Q: What chemical problem does this site on the bacterial UPF0234 protein AXG55_05405 pose?

A: Its helices and strands mix greasy side chains with charged ones, so a binder must cover hydrophobic surface without stranding polar groups. Every structure and outcome discussed here is computed rather than measured.

Q: The target sequence is: MPSFDIVSEVSIQEIDNAVNQAQKELASRYDFKGKKYDLVLDKQKCEMKLTADSETHVIAMADIINSKLLKRGIDLVSLDVDKIKPVGGMMMSQSIKVKQGLETDVAKKITKTIKDSKLKVDTQIQDKQIRVTGKKIDDLQEVISLLKEKQQELKIPMQFVNMKN

The starting minibinder, the initial reference, is: QETLRRMARLAQTDPTARFYYYRMLYRYQVYQKAGDEDRLRRAIAALLREAMQEAYRQGNPRLFREAARLLQ

The predicted pose of the binder on its target:
Amino acid sequence: MPSFDIVSEVSIQEIDNAVNQAQKELASRYDFKGKKYDLVLDKQKCEMKLTADSETHVIAMADIINSKLLKRGIDLVSLDVDKIKPVGGMMMSQSIKVKQGLETDVAKKITKTIKDSKLKVDTQIQDKQIRVTGKKIDDLQEVISLLKEKQQELKIPMQFVNMKN
Amino acid sequence: QETLRRMARLAQTDPTARFYYYRMLYRYQVYQKAGDEDRLRRAIAALLREAMQEAYRQGNPRLFREAARLLQ
């Protein structure tokens, strides 16, 4: 029976590459010359930590890293941005987490959206992904088109993988 | 939130608008969590002015006009 999976994955290697590019740009920028700052990726948590001597410099760092992420095709809707807060040594810090997988509440919103469309498909939430099954590949393609139109409204980065006949 | 909505619409077809939309979205998240509406308003206006300048350099009249309209 035809099927595909809905997943929400961001490549940690592409994030790491973007962070490395951002670090190289920061090292060459005049507005950061002689300034204390740090941009670190925790690969296990998928979390970037930005530290600088001012809120203005944290925001500038965020602009740089977000530009590198965007250039590498990472959908910035997948970022969960925390507030900028003071830390020791008169520094400011911000954590930016990259969301991975479909959380249960998000997965339920997706399945409800599909159910409300009346398309002839079945959905099953499996761990942090959704399996969509139907008799006709055309119905599956209509689900994909629907979800692409709704992606900004749902605020969920989605990929459609494992299409099977 | 009218500014974000209009920029999001342009961002669907215009990579320059998409770049400025995400920069605006970031500032919204930062300043809304801090409860600082004045800094948010000023940051959004500054980004709209930057978008106008870039749209002019690119010969992008649709982004230019929309950014100018949103500054009013």

One mutant combines R27T and K33R in the binder. What do the original residues do, and how does it fare?

A: Both sit in helix 2. R27 forms a salt bridge with target D63, while K33 hydrogen-bonds to the target's V81 backbone and rests against its K83. Predicted affinity is far lower, and the mutant cannot be placed reliably. Threonine probably cannot replace the bridge, though either change could be responsible.

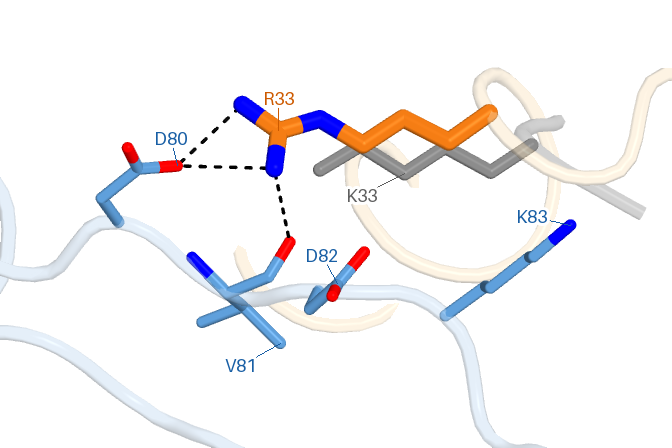
K33R near target D80 through K83, with the old side chain gray, the new one orange and target residues blue. In every panel, a dashed line is a polar contact in that particular model; the description keeps to bonds found in a majority of the models.

Q: What about Y26Q with V30T?

A: In helix 2, Y26 nestles among target I59, A62, V81 and Q94, hydrogen-bonding to the last, and V30 touches target I84. The pair is predicted to be very harmful. No dependable complex emerges, plausibly because glutamine cannot fill the ring's space.

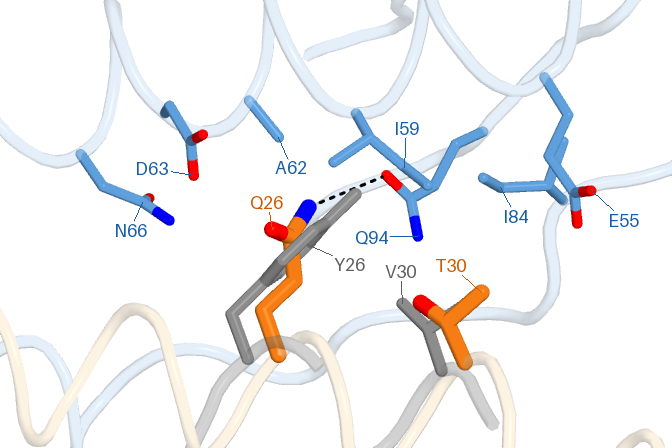
Y26Q and V30T with target residues including I59, A62, I84 and Q94.

Q: And Q12R, I44M and Q53R?

A: These residues, in helices 1 and 3, have no lasting target contact. Predicted affinity is essentially unchanged, so the reference stays. R12 only grazes target Q152 and the others remain uninvolved, which likely explains the indifference.

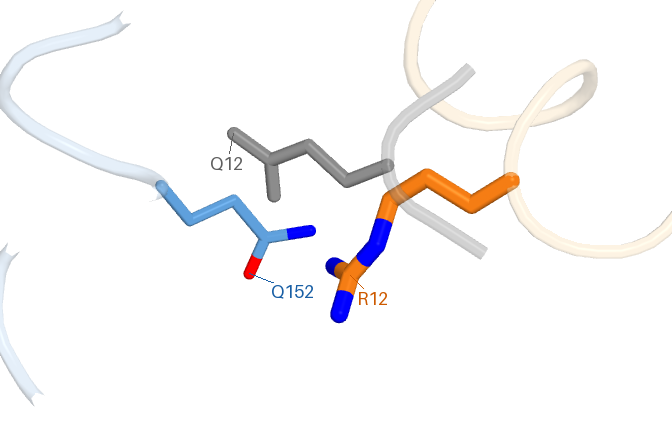
Q12R beside target Q152.

Q: How does V30T fare with R49E and R62A?

A: V30 touches target I84, while binder R49 and R62, in helices 3 and 4, lie off the interface. Predicted affinity is higher, and this mutant becomes the reference. T30 keeps the I84 contact and hydrogen-bonds to target Q94. Binder L25 now meets target V77, and binder Q29 bonds to the target's L79 and V81 backbone. Threonine's methyl and hydroxyl seem suited to this mixed spot, though the distant changes may contribute.

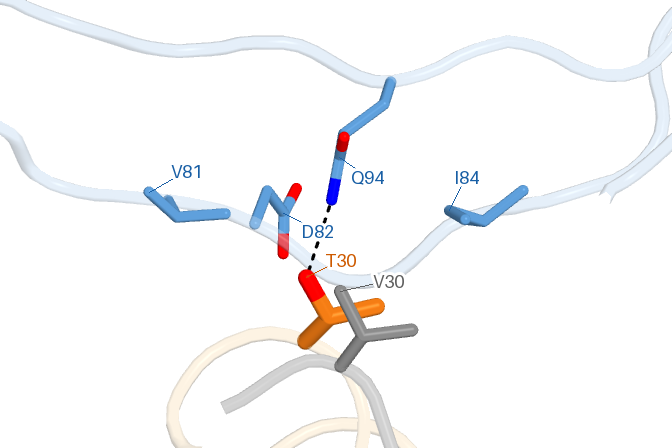
V30T with target V81, D82, I84 and Q94.

Q: What happens with L25I and R27H?

A: L25, in helix 2, leans on target V77, and R27 pairs with target D63. Together the changes are predicted to be harmful. I25 hardly reaches V77, and H27 lies against target I59 without the salt bridge. Either loss could matter.

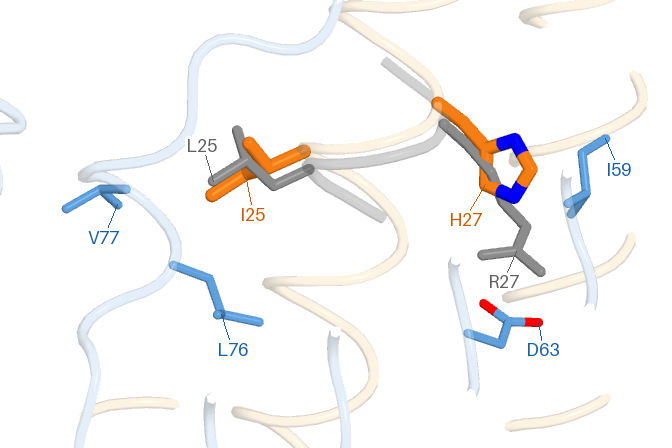
R27H and L25I with target I59, D63, L76 and V77.

Q: Suppose R27Y accompanies K33Y?

A: R27 bridges to target D63. In this reference, K33 bridges to target D80, bonds to the V81 backbone and touches V81 and D82. Predicted affinity is much lower. Y27 meets target I59, Y33 meets target K83, and binder L25 leaves target V77. Those ring contacts apparently cannot repay the lost charge pairs.

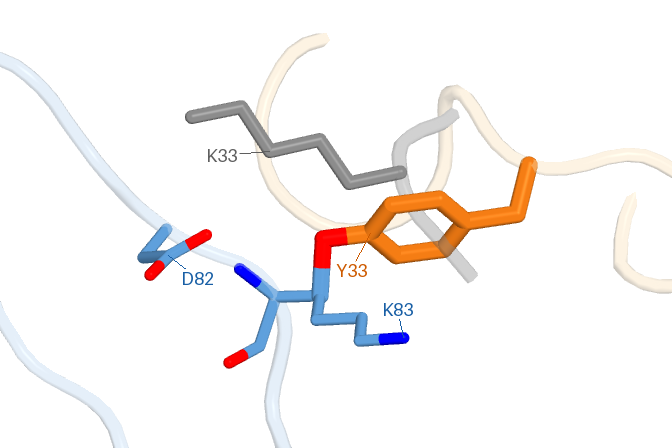
K33Y near target D82 and K83, with the old binder overlaid on the new pose.

Q: What of L25N and A34Q?

A: L25 covers target V77, and A34, also in helix 2, touches target K83. This combination is predicted to be harmful. N25 shifts to target L76, and binder Y22 loses its hydrogen bond to target D75. Q34 keeps K83 and bonds to the target's I84 backbone, but that may not offset putting a polar amide against hydrophobic surface at 25.

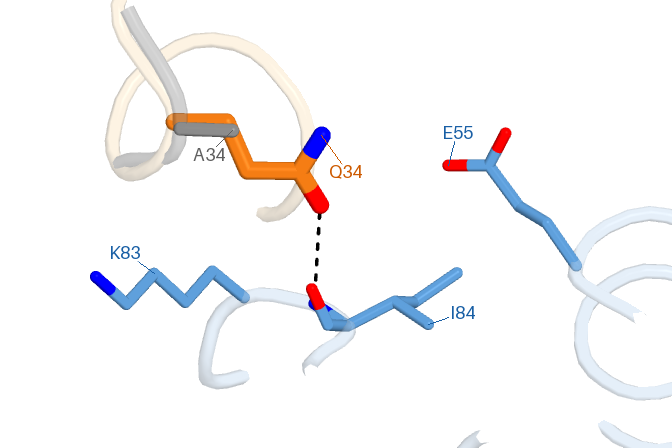
A34Q with target E55, K83 and I84.

Q: And F19I, Q29V and Y31L together?

A: All lie in helix 2. F19 has no persistent contact here, Q29 touches target V81 and bonds to the L79 and V81 backbone, and Y31 skims target E55 and I59. Predicted affinity is far lower, with no trustworthy placement. Valine cannot make glutamine's side-chain bonds and favors helices less, but the cause remains unresolved.

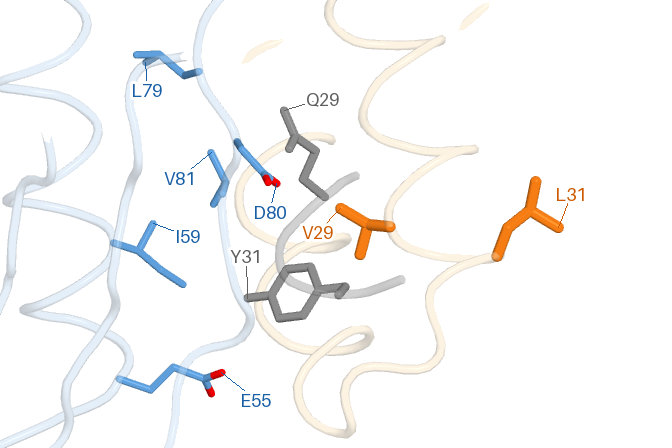
Q29V and Y31L near target E55, I59 and L79 through V81, with the mutant overlaid on the earlier pose.

Q: What if K33Y comes with R27L?

A: K33 and R27 pair with target D80 and D63, respectively. The changes are predicted to be harmful. L27 just brushes target I59, and Y33 rests on target K83. Binder F19 and Y31 gain contacts with target S67 and E55, while L25 loses target V77. The missing salt bridges again seem costly, although leucine at 27 fares less badly than tyrosine did.

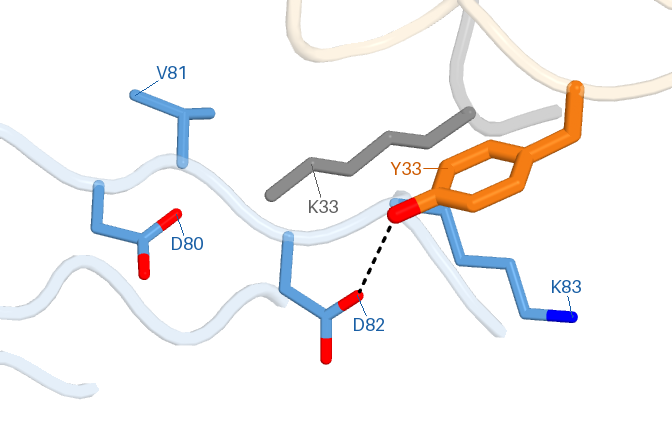
K33Y with target D80 through K83.

Q: How about R18K, F19Y and K33V?

A: R18, in helix 2, grazes target L70, F19 lacks a lasting partner, and K33 holds the target's D80–D82 stretch. Predicted affinity is lower. K18 settles against L70, and Y19 skims target S67 and L70. V33 loses hold of the target, and binder Q29 drops its bond to target V81. Valine is probably too short, and it lacks the charge to attract D80.

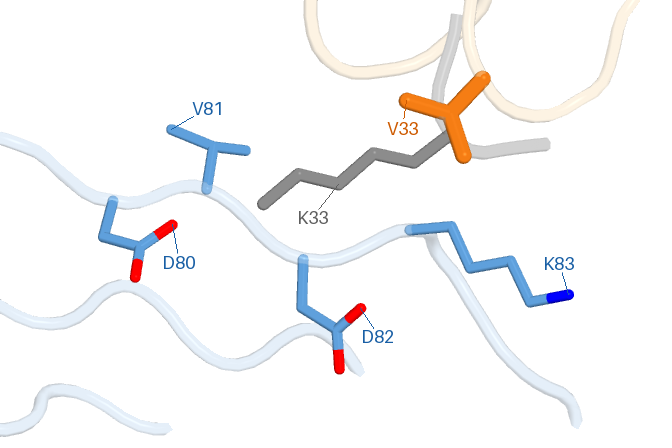
K33V with target D80 through K83.

Q: What do Y22M and R23H do?

A: In helix 2, Y22 covers target L70 and L76 and bonds to D75, while R23 forms a salt bridge with target D63. They are predicted to be harmful. M22 keeps both leucines but not the bond, H23 touches and hydrogen-bonds to D63, and binder L25 loses target V77. Mostly neutral histidine may be a poor substitute for arginine here.

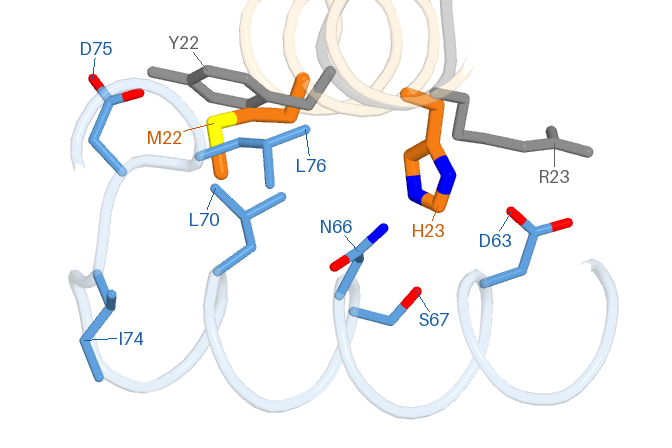
Y22M and R23H with target residues including D63, L70, D75 and L76.

Q: And A8M, Y22W and T30S?

A: A8, in helix 1, brushes target Q152. Y22 engages target L70, L76 and D75, and T30 engages target I84 and Q94. For this mutant, predicted affinity is lower. M8 remains marginal, and W22 spreads across target L70, I74, D75 and L76 without the hydrogen bond. S30 keeps its Q94 bond but loses I84, suggesting that threonine's methyl matters, though tryptophan's bulk could also be responsible.

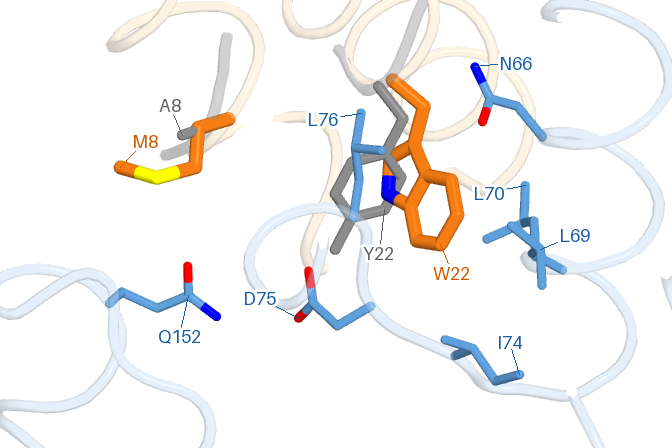
Y22W and A8M with target residues including L70, I74, L76 and Q152.

Q: What about R18Q with Y21H?

A: Both are at the fringe of helix 2's contact face, R18 grazing target L70 and Y21 skimming target V77 and Q152. The pair is predicted to be harmless, with no clear gain, so the reference stays. Q18 meets L70 and H21 disengages. Binder F19 gains target S67 and L70, Y22 exchanges its bond to target D75 for contact with N66, and L25 loses target V77. These shifts may roughly cancel.

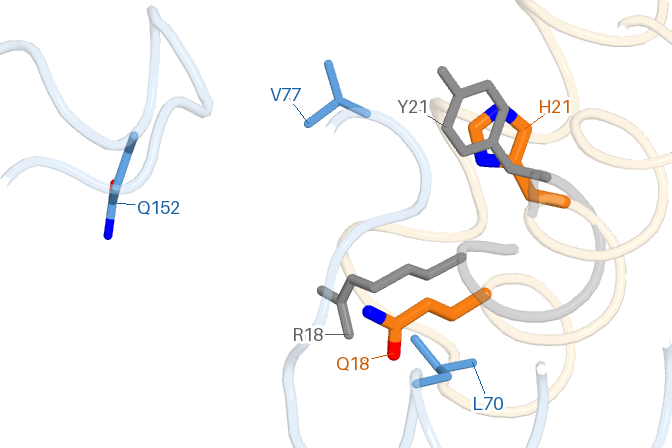
R18Q and Y21H with target L70, V77 and Q152.

Q: What if T30V and A62R restore two starting residues?

A: T30 touches target I84 and bonds to Q94, whereas binder A62 has no steady partner. Predicted affinity is lower. V30 keeps I84 but cannot bond to Q94, and R62 stays clear. Binder F19 gains target S67, but L25's contact and Q29's backbone bonds disappear. This supports a role for threonine's hydroxyl without separating it from position 62.

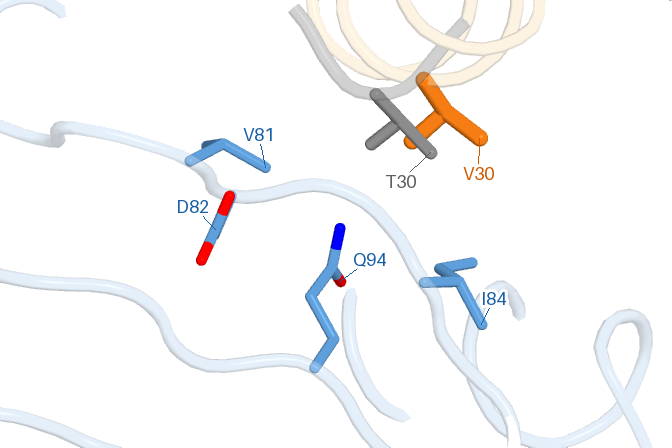
T30V with target V81, D82, I84 and Q94.

Q: How do R23M and Q29Y fare?

A: R23 bridges to target D63, and Q29 touches target V81 and bonds to the L79 and V81 backbone. These changes are predicted to be severely harmful. The binding arrangement becomes uncertain. Losing arginine's charge is a plausible cause, but tyrosine's share is unknown.

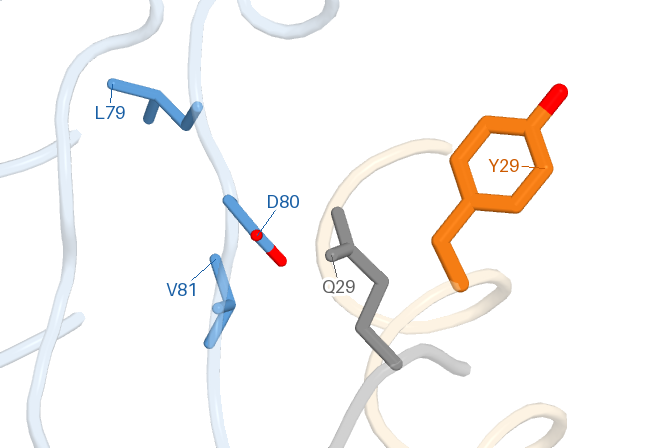
Q29Y with target L79, D80 and V81.

Q: And A8V with Y26E?

A: A8 hardly reaches target Q152, while Y26 sits among target I59, A62, V81 and Q94. Predicted affinity is much lower, and no convincing complex forms. As with glutamine, losing the ring probably leaves a gap, here with a charge facing hydrophobic surface.

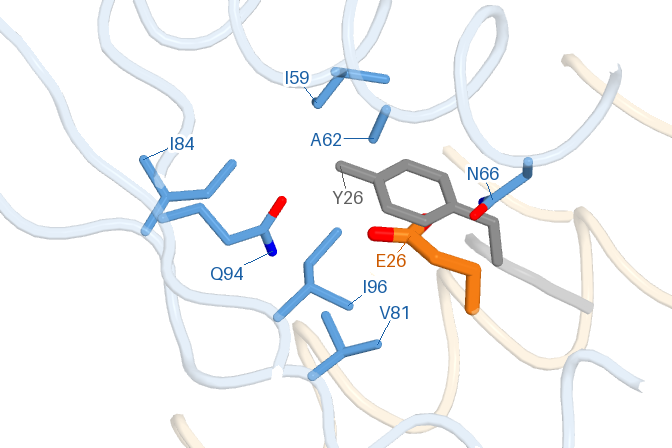
Y26E with target residues including I59, A62, V81 and Q94.

Q: What about Y22H and Q29F?

A: Y22 covers target L70 and L76 and bonds to D75. Q29 touches target V81 and bonds to the L79 and V81 backbone. The pair is predicted to be helpful and becomes the reference. H22 keeps both leucines and F29 lies against V81, without those hydrogen bonds. Binder R23 draws against target D63, while L25 and K33 stop resting on target V77 and V81, respectively. Phenylalanine may cover V81 better, but the contacts do not clearly explain the gain.

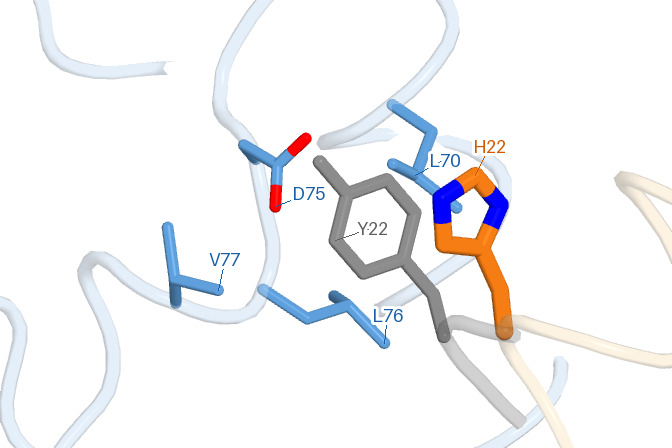
Y22H with target L70, D75, L76 and V77.

Q: And R23K, Y31F and A34G?

A: R23 touches and bridges to target D63, Y31 now hydrogen-bonds to target E55, and A34 touches target K83. Predicted affinity is lower. K23 touches D63 without bridging, F31 moves to target I59, and both G34 and binder K33 lose K83. Lost polar bonds or glycine's loosening of the helix could each contribute.

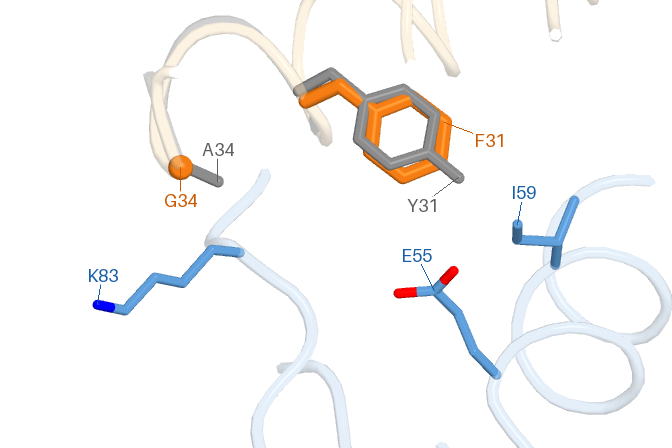
Y31F and A34G with target E55, I59 and K83.

Q: Which design is best overall?

A: The one carrying Y22H, Q29F, V30T, R49E and R62A, whose predicted affinity is far higher than the start's, with a confidently modelled interface.

Its sequence is: QETLRRMARLAQTDPTARFYYHRMLYRYFTYQKAGDEDRLRRAIAALLEEAMQEAYRQGNPALFREAARLLQ

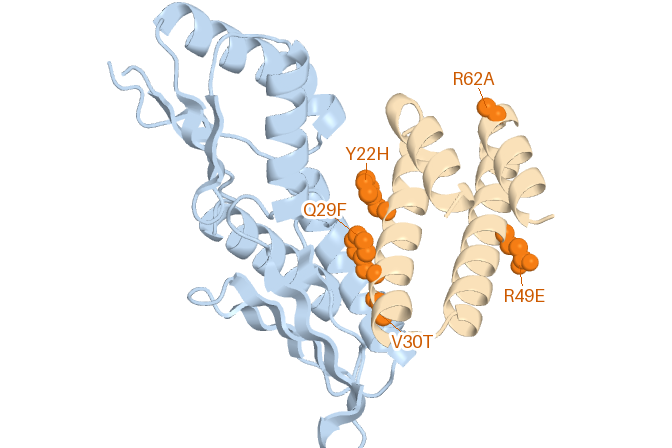
The final complex, with the target pale blue, the binder pale orange and side chains that differ from the start as orange spheres.

Q: What does this target want from a binder?

A: The predictions favor an interface carried by helix 2, though changes made in groups leave individual roles inferred. Y26 supplies a ring among target I59, A62 and V81, and T30 offers a methyl to target I84 and a hydroxyl to Q94. H22 covers the target's L70 and L76, F29 its V81, and A34 its K83.

Around these, the predictions favor long, positive side chains facing the target's acids: R23 and R27 for D63, K33 for D80, and helix 3's R39 for E55, which also bonds to binder Y31's hydroxyl. They argue against removing those salt bridges, putting glutamine or glutamate at 26, or giving up either half of threonine's chemistry at 30.